Editing a nanobody against a DUF2294 domain-containing protein

The target was a DUF2294 domain-containing protein from the Terrabacteria group: MSKISIATEQLEKILSPKIKSIYKKQLEHQLSNISYRLFERTLVVILEGTVTPPEQLLKQSNCQQLAEQVRRAIDRIIQPQIKTTIEEAMNVKVIDFLSDTTIDTNRTAAIAIFEFHPKTDSDEK

The starting nanobody, numbered sequentially along its chain: QVQLVESGGGLVQAGGSLRLSCAASGRISGLILMGWFRQAPGKERDIVAAIILDDGSTYYADSVKGRFTISRDNAKNTVYLQMNSLKPEDTAVYYCNALSPRGRLSPGGISWGQGTQVTVSS

Backbone model:
């Protein structure tokens, strides 16, 4: 759908530098890639390369439960800032923000659900 | 840098108790976890216990559950390991550690103390 394709380019320009900056400032960590899908009132964000070196070390040391505890602590720092960044950059109200990380595949999925349909640059006057 | 100073190791008879402490200083902002690993002669370094600094949740290796308790000072820079009902199998060098996701603080984002010997005689 052309609407999804246009939104993806706009989202990358608007969001990716800001989200990368959150990871750099809070964790001194570099993401591999960020992908977006926007449909209706839902934004899906896929972040690649979110697992930090200490988490990988804990996993390699057979401390999977502790690695997951550390991940939850990291996500409590990061998730609110990603949510705020989305709201401010897209001029939307996020009513639900859901996130989880698969340590083994080094990937975080976040889902933001908006109060209303977001406007794109082509929709604004 | 984060600096870790351990104390409280020593020699104790089986069934006895020891309390280890670890004080963190330096660049402690951003620490996620403090805890202990141990290394017995001829074995790999294993996790013993850890505490997550923002919510106080804990982790214990199965071999120490019910006998060891990790806690933190209200000042938030010191953690303790209370070791009760000690067994000869608990004999090891105990290393305090602190974990930060920021890799430049130390290799792998983990800072280590110098270690303190705990010896449990039968």
């Amino acid at each position: 759908m052309s609407k999804i394709s246009i939104a993806t380019e706009q989202l990358e320009k608007i969001l990716s530098p800001k989200i990368k900056s959150i990871y750099k400032k809070q964790l001194e960590h570099q993401l591999s890639n960020i992908s977006y899908r926007l449909f209706e009132r839902t934004l899906v964000v896929i972040l690649e390369g979110t697992v930090t070196p200490p988490e990988q070390l804990l996993k390699q040391s057979n401390c999977q439960q502790l690695a997951e505890q550390v991940r939850r602590a990291i996500d409590r720092i990061i998730q609110p800032q990603i949510k705020t960044t989305i709201e401010e950059a897209m001029n939307v109200k996020v009513i639900d923000f859901l996130s989880d990380t698969t340590i083994d595949t080094n990937r975080t999925a976040a889902i933001a659900i908006f109060e209303f349909h977001p406007k794109t640059d082509s929709d604004e006057k | 840098q984060v600096q870790l100073v351990e104390s409280g190791g020593g020699l104790v008879q089986a069934g006895g108790s020891l309390r280890l402490s670890c004080a963190a200083s330096g660049r402690i902002s951003g620490l996620i976890l403090m805890g202990w690993f141990r290394q017995a002669p001829g074995k790999e370094r294993d996790i013993v216990a850890a505490i997550i600094l923002d919510d106080g949740s804990t982790y214990y290796a199965d071999s120490v559950k019910g006998r060891f308790t990790i806690s933190r000072d209200n000042a938030k820079n010191t953690v303790y390991l209370q070791m009760n009902s000690l067994k000869p199998e608990d004999t090891a060098v105990y290393y305090c550690n602190a974990l930060s996701p920021r890799g430049r603080l130390s290799p792998g984002g983990i800072s280590w103390g110098q270690g303190t010997q705990v010896t449990v005689s039968s």

All structures and effects described here were computed, with each design judged at its predicted interface, and none was measured.

The first mutant was Ile52Pro + Gly109Tyr. Ile52, in CDR2, lay against the target's Gln69 and Val70, while Gly109, in CDR3, grazed its Pro54. Predicted affinity fell sharply, and no reliable complex emerged. Proline restricts the backbone and tyrosine needs far more room than glycine, so either could have been responsible.

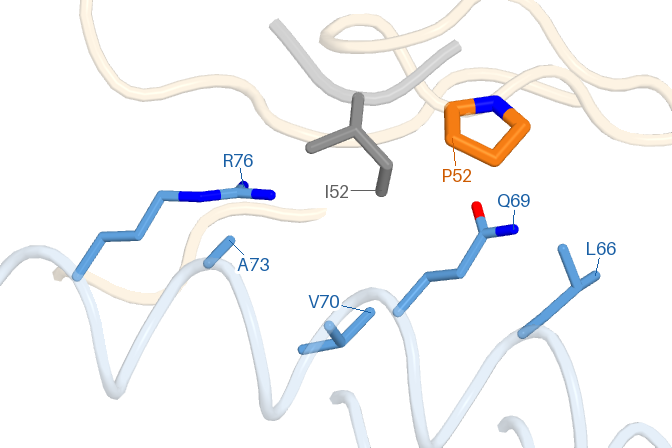
Ile52Pro near Gln69 and Val70, with the old side chain gray, the new one orange and target residues blue. Each close-up shows one of several predicted models, with close polar atoms joined by dashes; the description keeps to bonds found in a majority of the models.

Leu33Ile + Gly108Ala changed a CDR1 leucine resting on the target's Leu66 and a CDR3 glycine skimming its Pro53 and Pro54. The pair ranked far worse than the parent sequence, here still the starting design. The pose was too uncertain to show which edit mattered.

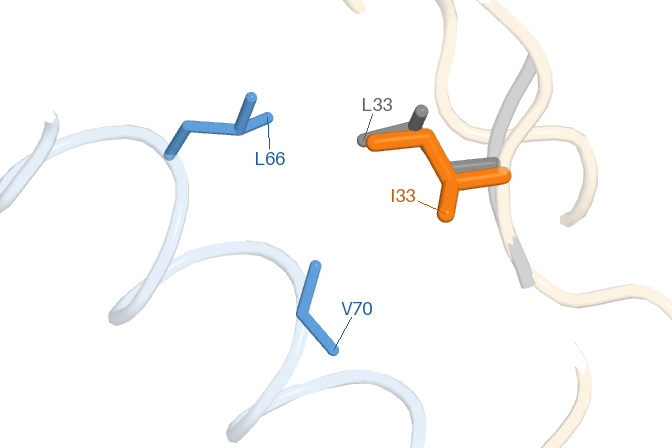
Leu33Ile beside the target's Leu66 and Val70.

Asp55Glu lengthened a CDR2 side chain that formed a salt bridge with the target's Arg76. It scored far below the parent sequence and gave no dependable pose. Since the charge was preserved, the site may depend on aspartate's shorter reach or its backbone preferences.

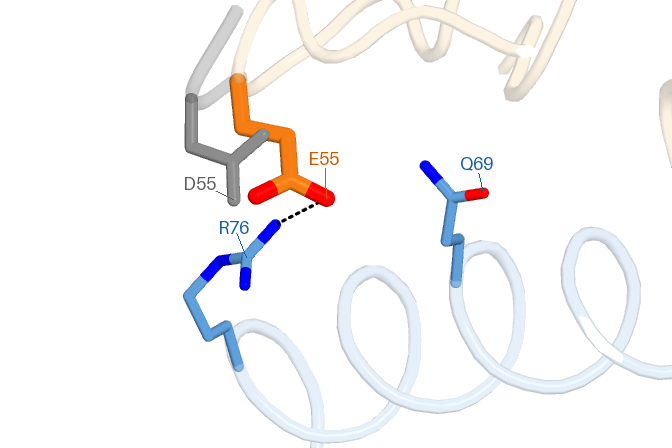
Asp55Glu with the target's Gln69 and Arg76.

Leu33Phe put an aromatic ring in place of the leucine touching the target's Leu66. It was predicted to diminish binding greatly. Phe33 met the target's Val70 instead, and in CDR3, Gly103 gained a backbone hydrogen bond to the target's Glu28 while Arg104 stopped packing against it. The rigid ring may have been too bulky for the leucine's place.

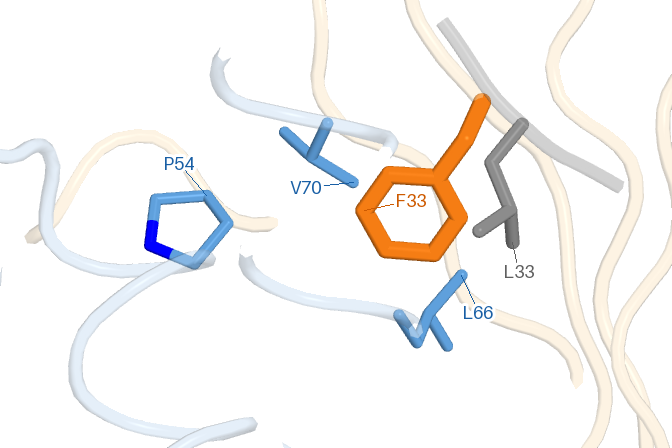
Leu33Phe among the target's Pro54, Leu66 and Val70.

Pro101Val replaced a CDR3 proline nestled against the target's Leu27 and Thr52. This mutant ranked worse. Valine kept Leu27 but traded Thr52 for Ile74, and the loop probably missed the shape that proline's ring imposed.

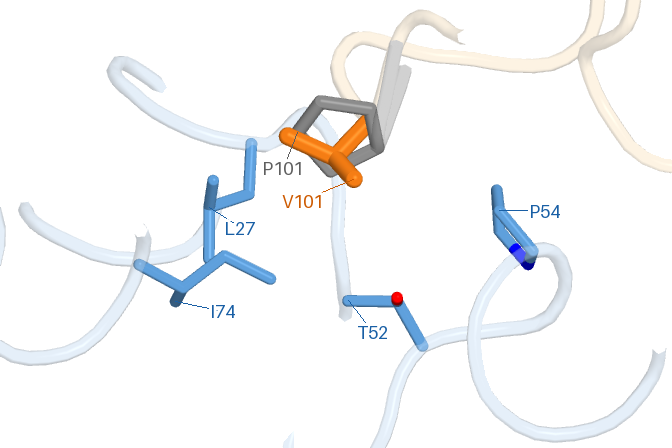
Pro101Val with the target's Leu27, Thr52 and Ile74.

Ser100Ile + Arg102Lys altered CDR3 twice. Ser100 brushed the target's Pro54, while Arg102 hydrogen-bonded to the backbone of its Gln26 and lay along Leu27 and Glu28. Predicted affinity dropped steeply. With no trustworthy pose, the two effects could not be separated.

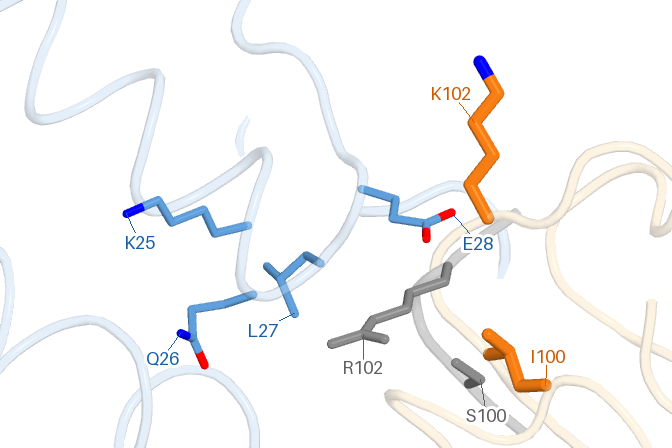
Arg102Lys, from Ser100Ile + Arg102Lys, near the target's Gln26, Leu27 and Glu28.

Gly108Asn added a polar side chain where the binder had only skimmed the target's Pro53 and Pro54. The mutant scored above the starting design and became the parent sequence. Asn108 reached the target's Leu57, probably adding useful contact with a residue that, like glycine, tolerates unusual backbone angles.

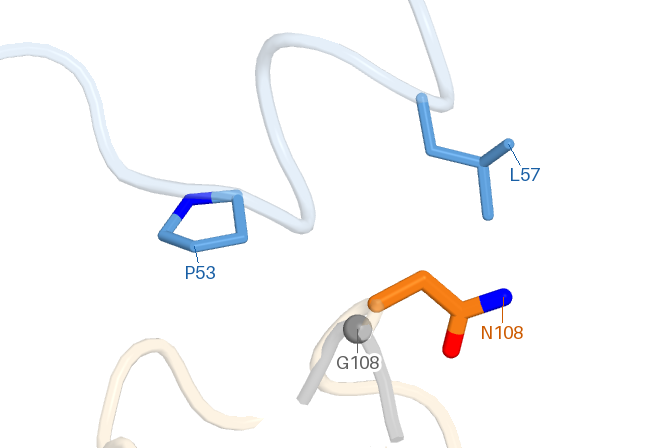
Gly108Asn beside the target's Pro53 and Leu57.

Ile52Gln + Asn108Gly made the side chain on the target's Gln69 and Val70 polar and removed the one on its Leu57. The combination ranked far worse. Gln52 only grazed the target's Gln69 and Arg76, and Gly108 returned to skimming the prolines. The binder's Thr58 lost its backbone hydrogen bond, and Asp55 and Leu99 lost some packing, despite gains at Arg104 and Ile110. Losing a hydrophobic contact may have loosened CDR2, though the reversion probably cost something too.

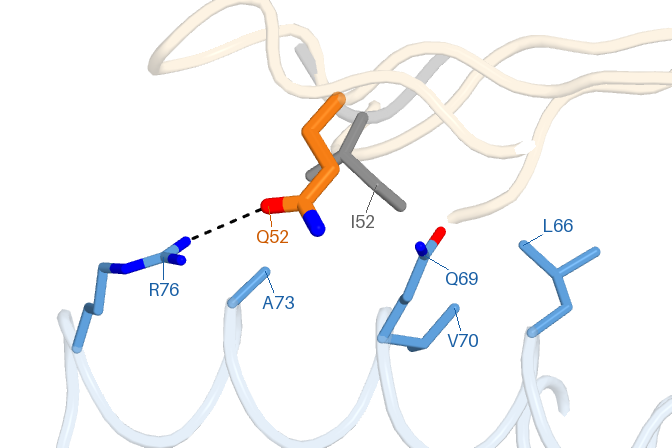
Ile52Gln with the target's Gln69, Val70 and Arg76.

Arg102His shortened the residue that reached the target's Gln26 backbone, Leu27 and Glu28. Predicted affinity fell. Histidine kept the packing but not the hydrogen bond. Being shorter and mostly uncharged, it was probably a poorer neighbor for the acidic Glu28.

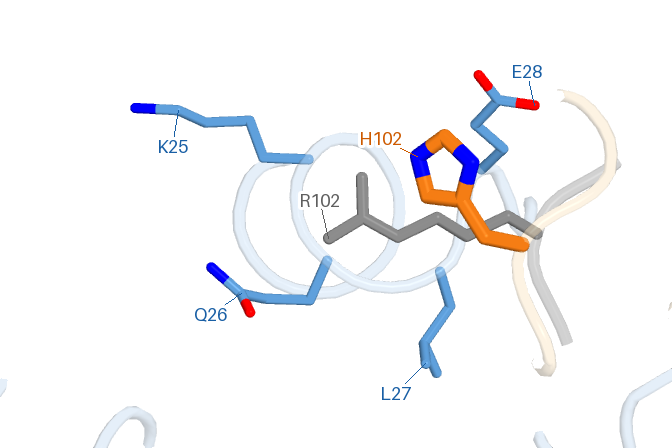
Arg102His beside the target's Gln26, Leu27 and Glu28.

In Thr58His + Asn108Ile, the old CDR2 threonine made a backbone hydrogen bond to the target's Gln69, and the asparagine touched its Leu57. The result scored far below the parent sequence. No convincing pose was found, leaving the cause open.

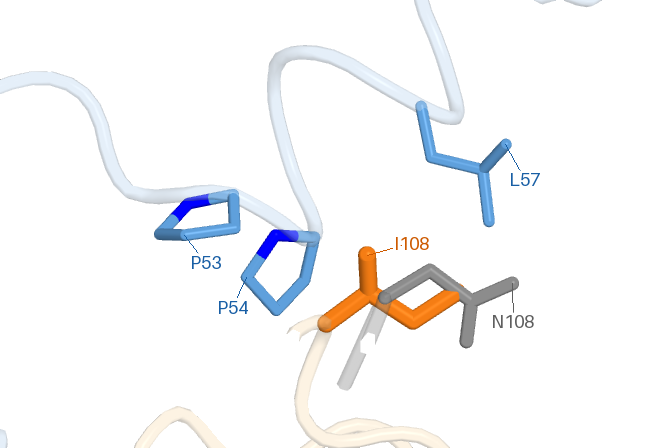
Asn108Ile near the target's Pro53, Pro54 and Leu57.

Leu33Met + Gly109Arg introduced long, flexible side chains at the contact with the target's Leu66 and at the edge of its Pro54. The mutant ranked about level with the parent sequence and was not kept. Met33 touched both Leu66 and Val70, and Arg109 lay against Pro53 and Pro54, but the binder's Arg102 lost its hydrogen bond. Gains and losses may have cancelled.

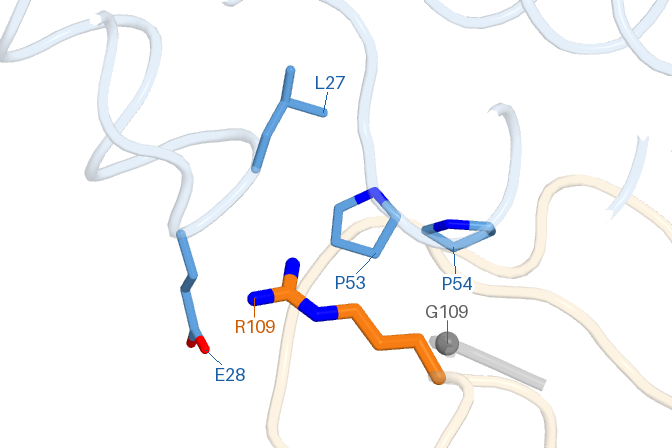
Gly109Arg with the target's Glu28, Pro53 and Pro54.

Gly109Lys placed a different positive residue at the glycine bordering the target's Pro54. It was predicted to diminish binding. Lysine made only glancing contact with the target's Glu28, while the binder's Pro101 lost the target's Thr52 and Arg102 lost its hydrogen bond. It seems to have disturbed CDR3 without the packing that arginine had offered in return.

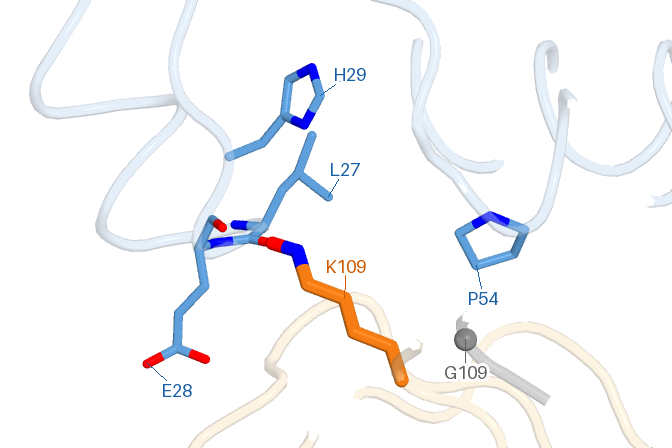
Gly109Lys near the target's Glu28, His29 and Pro54.

Leu99Met changed a CDR3 residue sitting against the target's Pro54, Leu58 and Val70. Predicted affinity was essentially unchanged, and the parent sequence stayed. Methionine kept the first two contacts and gave up Val70, while the binder's Ile32 picked up the target's Ala73. This hydrophobic patch apparently accepted either side chain.

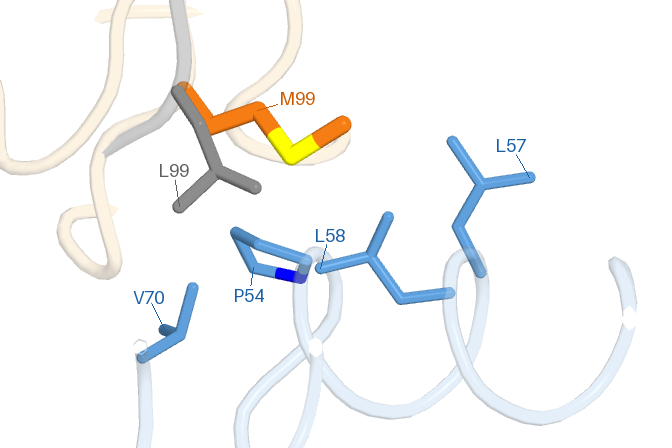
Leu99Met among the target's Pro54, Leu58 and Val70.

Gly103Gln + Asn108His enlarged a glycine that grazed the target's Leu27 and the asparagine on its Leu57. The pair ranked worse. Neither new residue held a steady target contact, and the binder's Leu99 slipped off the target's Val70. Losing the Leu57 contact may have contributed, but neither edit was tested alone.

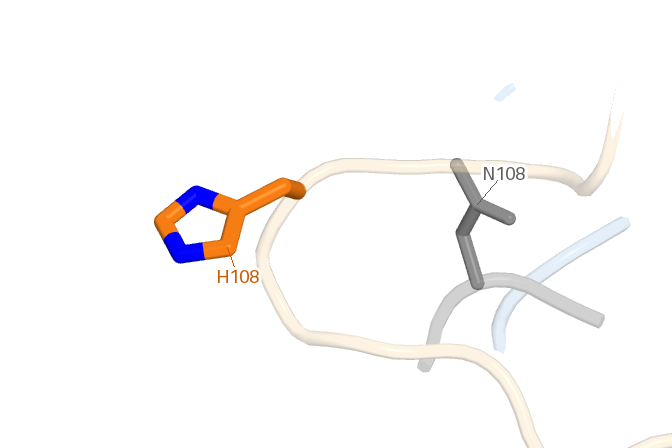
Asn108His, with the old binder laid onto the new pose and no target residue close enough to draw.

Ala50Ile + Tyr59Lys edited two CDR2 residues that both touched the target's Leu66, with Tyr59 also covering its Gln65. Predicted affinity fell a long way, and the pose was unreliable. Crowding at position 50 and swapping a ring for a charge beside a leucine were both plausible causes.

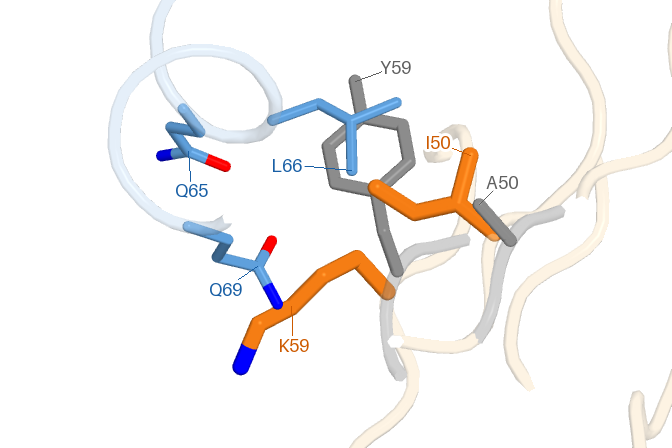
Tyr59Lys, from Ala50Ile + Tyr59Lys, laid onto the earlier design's pose near the target's Gln65 and Leu66.

Ile28Thr + Arg102Lys paired a CDR1 residue lacking steady target contact with the arginine on the target's Gln26, Leu27 and Glu28. This mutant ranked better and became the parent sequence. The binder's Thr28 stayed clear of the target, while Lys102 packed against all three residues without the hydrogen bond. That bond was evidently dispensable, and Ser100Ile now looked the likelier problem in the earlier lysine mutant. The contacts did not show which edit brought the gain.

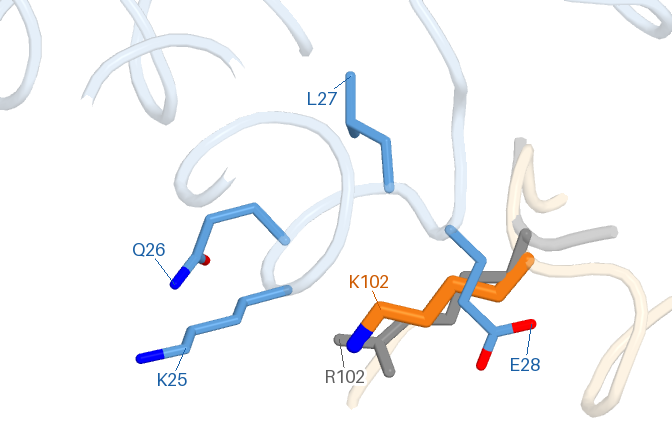
Arg102Lys beside the target's Gln26, Leu27 and Glu28.

Leu99Met + Gly103Ala revisited the leucine on the target's Pro54, Leu58 and Val70, along with a glycine whose backbone by then hydrogen-bonded to its Glu28. The pair was predicted to boost binding, and both edits were carried forward. Met99 again gave up Val70, and Ala103 kept the backbone bond. The binder's Pro101 gained the target's Pro54 and Arg104 gained a salt bridge to Glu28, although Lys102 left Gln26. Alanine may have steadied the loop, since methionine alone had been neutral, but that was in a different parent sequence.

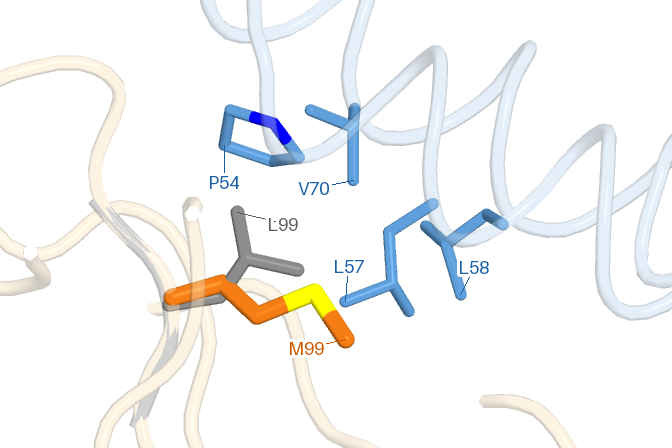
Leu99Met with the target's Pro54, Leu58 and Val70.

Tyr59Phe + Arg104Ile removed the hydroxyl from the ring on the target's Gln65 and Leu66, and replaced an arginine that held its Glu28 through packing, a salt bridge and a backbone hydrogen bond. The mutant scored far below the parent sequence. Phe59 kept the ring's contacts, but Ile104 scarcely reached Glu28 and the binder's Pro101 lost the target's Pro54. The missing arginine was the likelier cause, though it was not isolated.

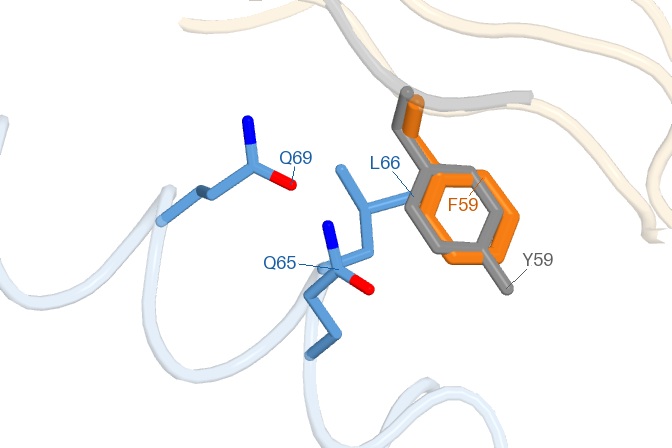
Tyr59Phe beside the target's Gln65, Leu66 and Gln69.

The best design carried Ile28Thr + Leu99Met + Arg102Lys + Gly103Ala + Gly108Asn and ranked far better than the start, with a confidently predicted interface: QVQLVESGGGLVQAGGSLRLSCAASGRTSGLILMGWFRQAPGKERDIVAAIILDDGSTYYADSVKGRFTISRDNAKNTVYLQMNSLKPEDTAVYYCNAMSPKARLSPNGISWGQGTQVTVSS

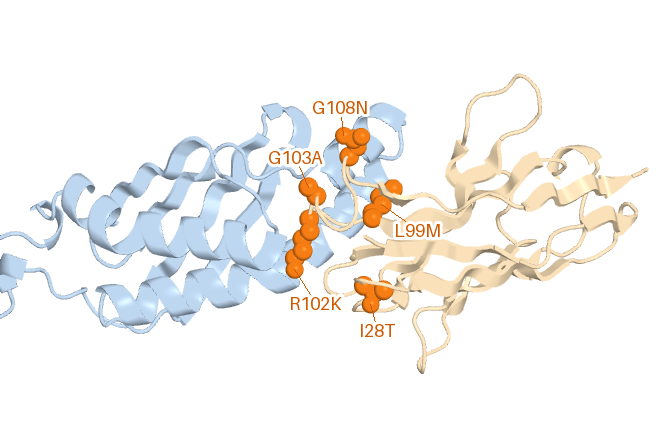
The final complex, with the target pale blue, the binder pale orange and side chains that differ from the start as orange spheres.

Along the target's helical stretch from Cys63 to Val70, the predictions favored keeping the binder's Ile32, Leu33, Ile47, Ala50, Ile52 and Tyr59 as a largely hydrophobic surface. Ser57 and the Thr58 backbone hydrogen-bonded to the target's Gln69, and Asp54 and Asp55 paired with its Arg76.

In CDR3, they favored methionine or leucine at 99 for the target's Pro54 and Leu58, and proline at 101 for its Leu27, Thr52 and Pro54. The target's Glu28 was best served by a long positive side chain at 102, a small residue at 103 and arginine at 104. Asparagine helped at 108, although in the best design Ile110 supplied the packing on the target's Leu57.

The clearest edits to avoid, each predicted to diminish binding on its own, were Leu33Phe, Asp55Glu, Pro101Val, Arg102His and Gly109Lys. Replacing Ile52 or Arg104 also looked risky, though that evidence came only from paired edits.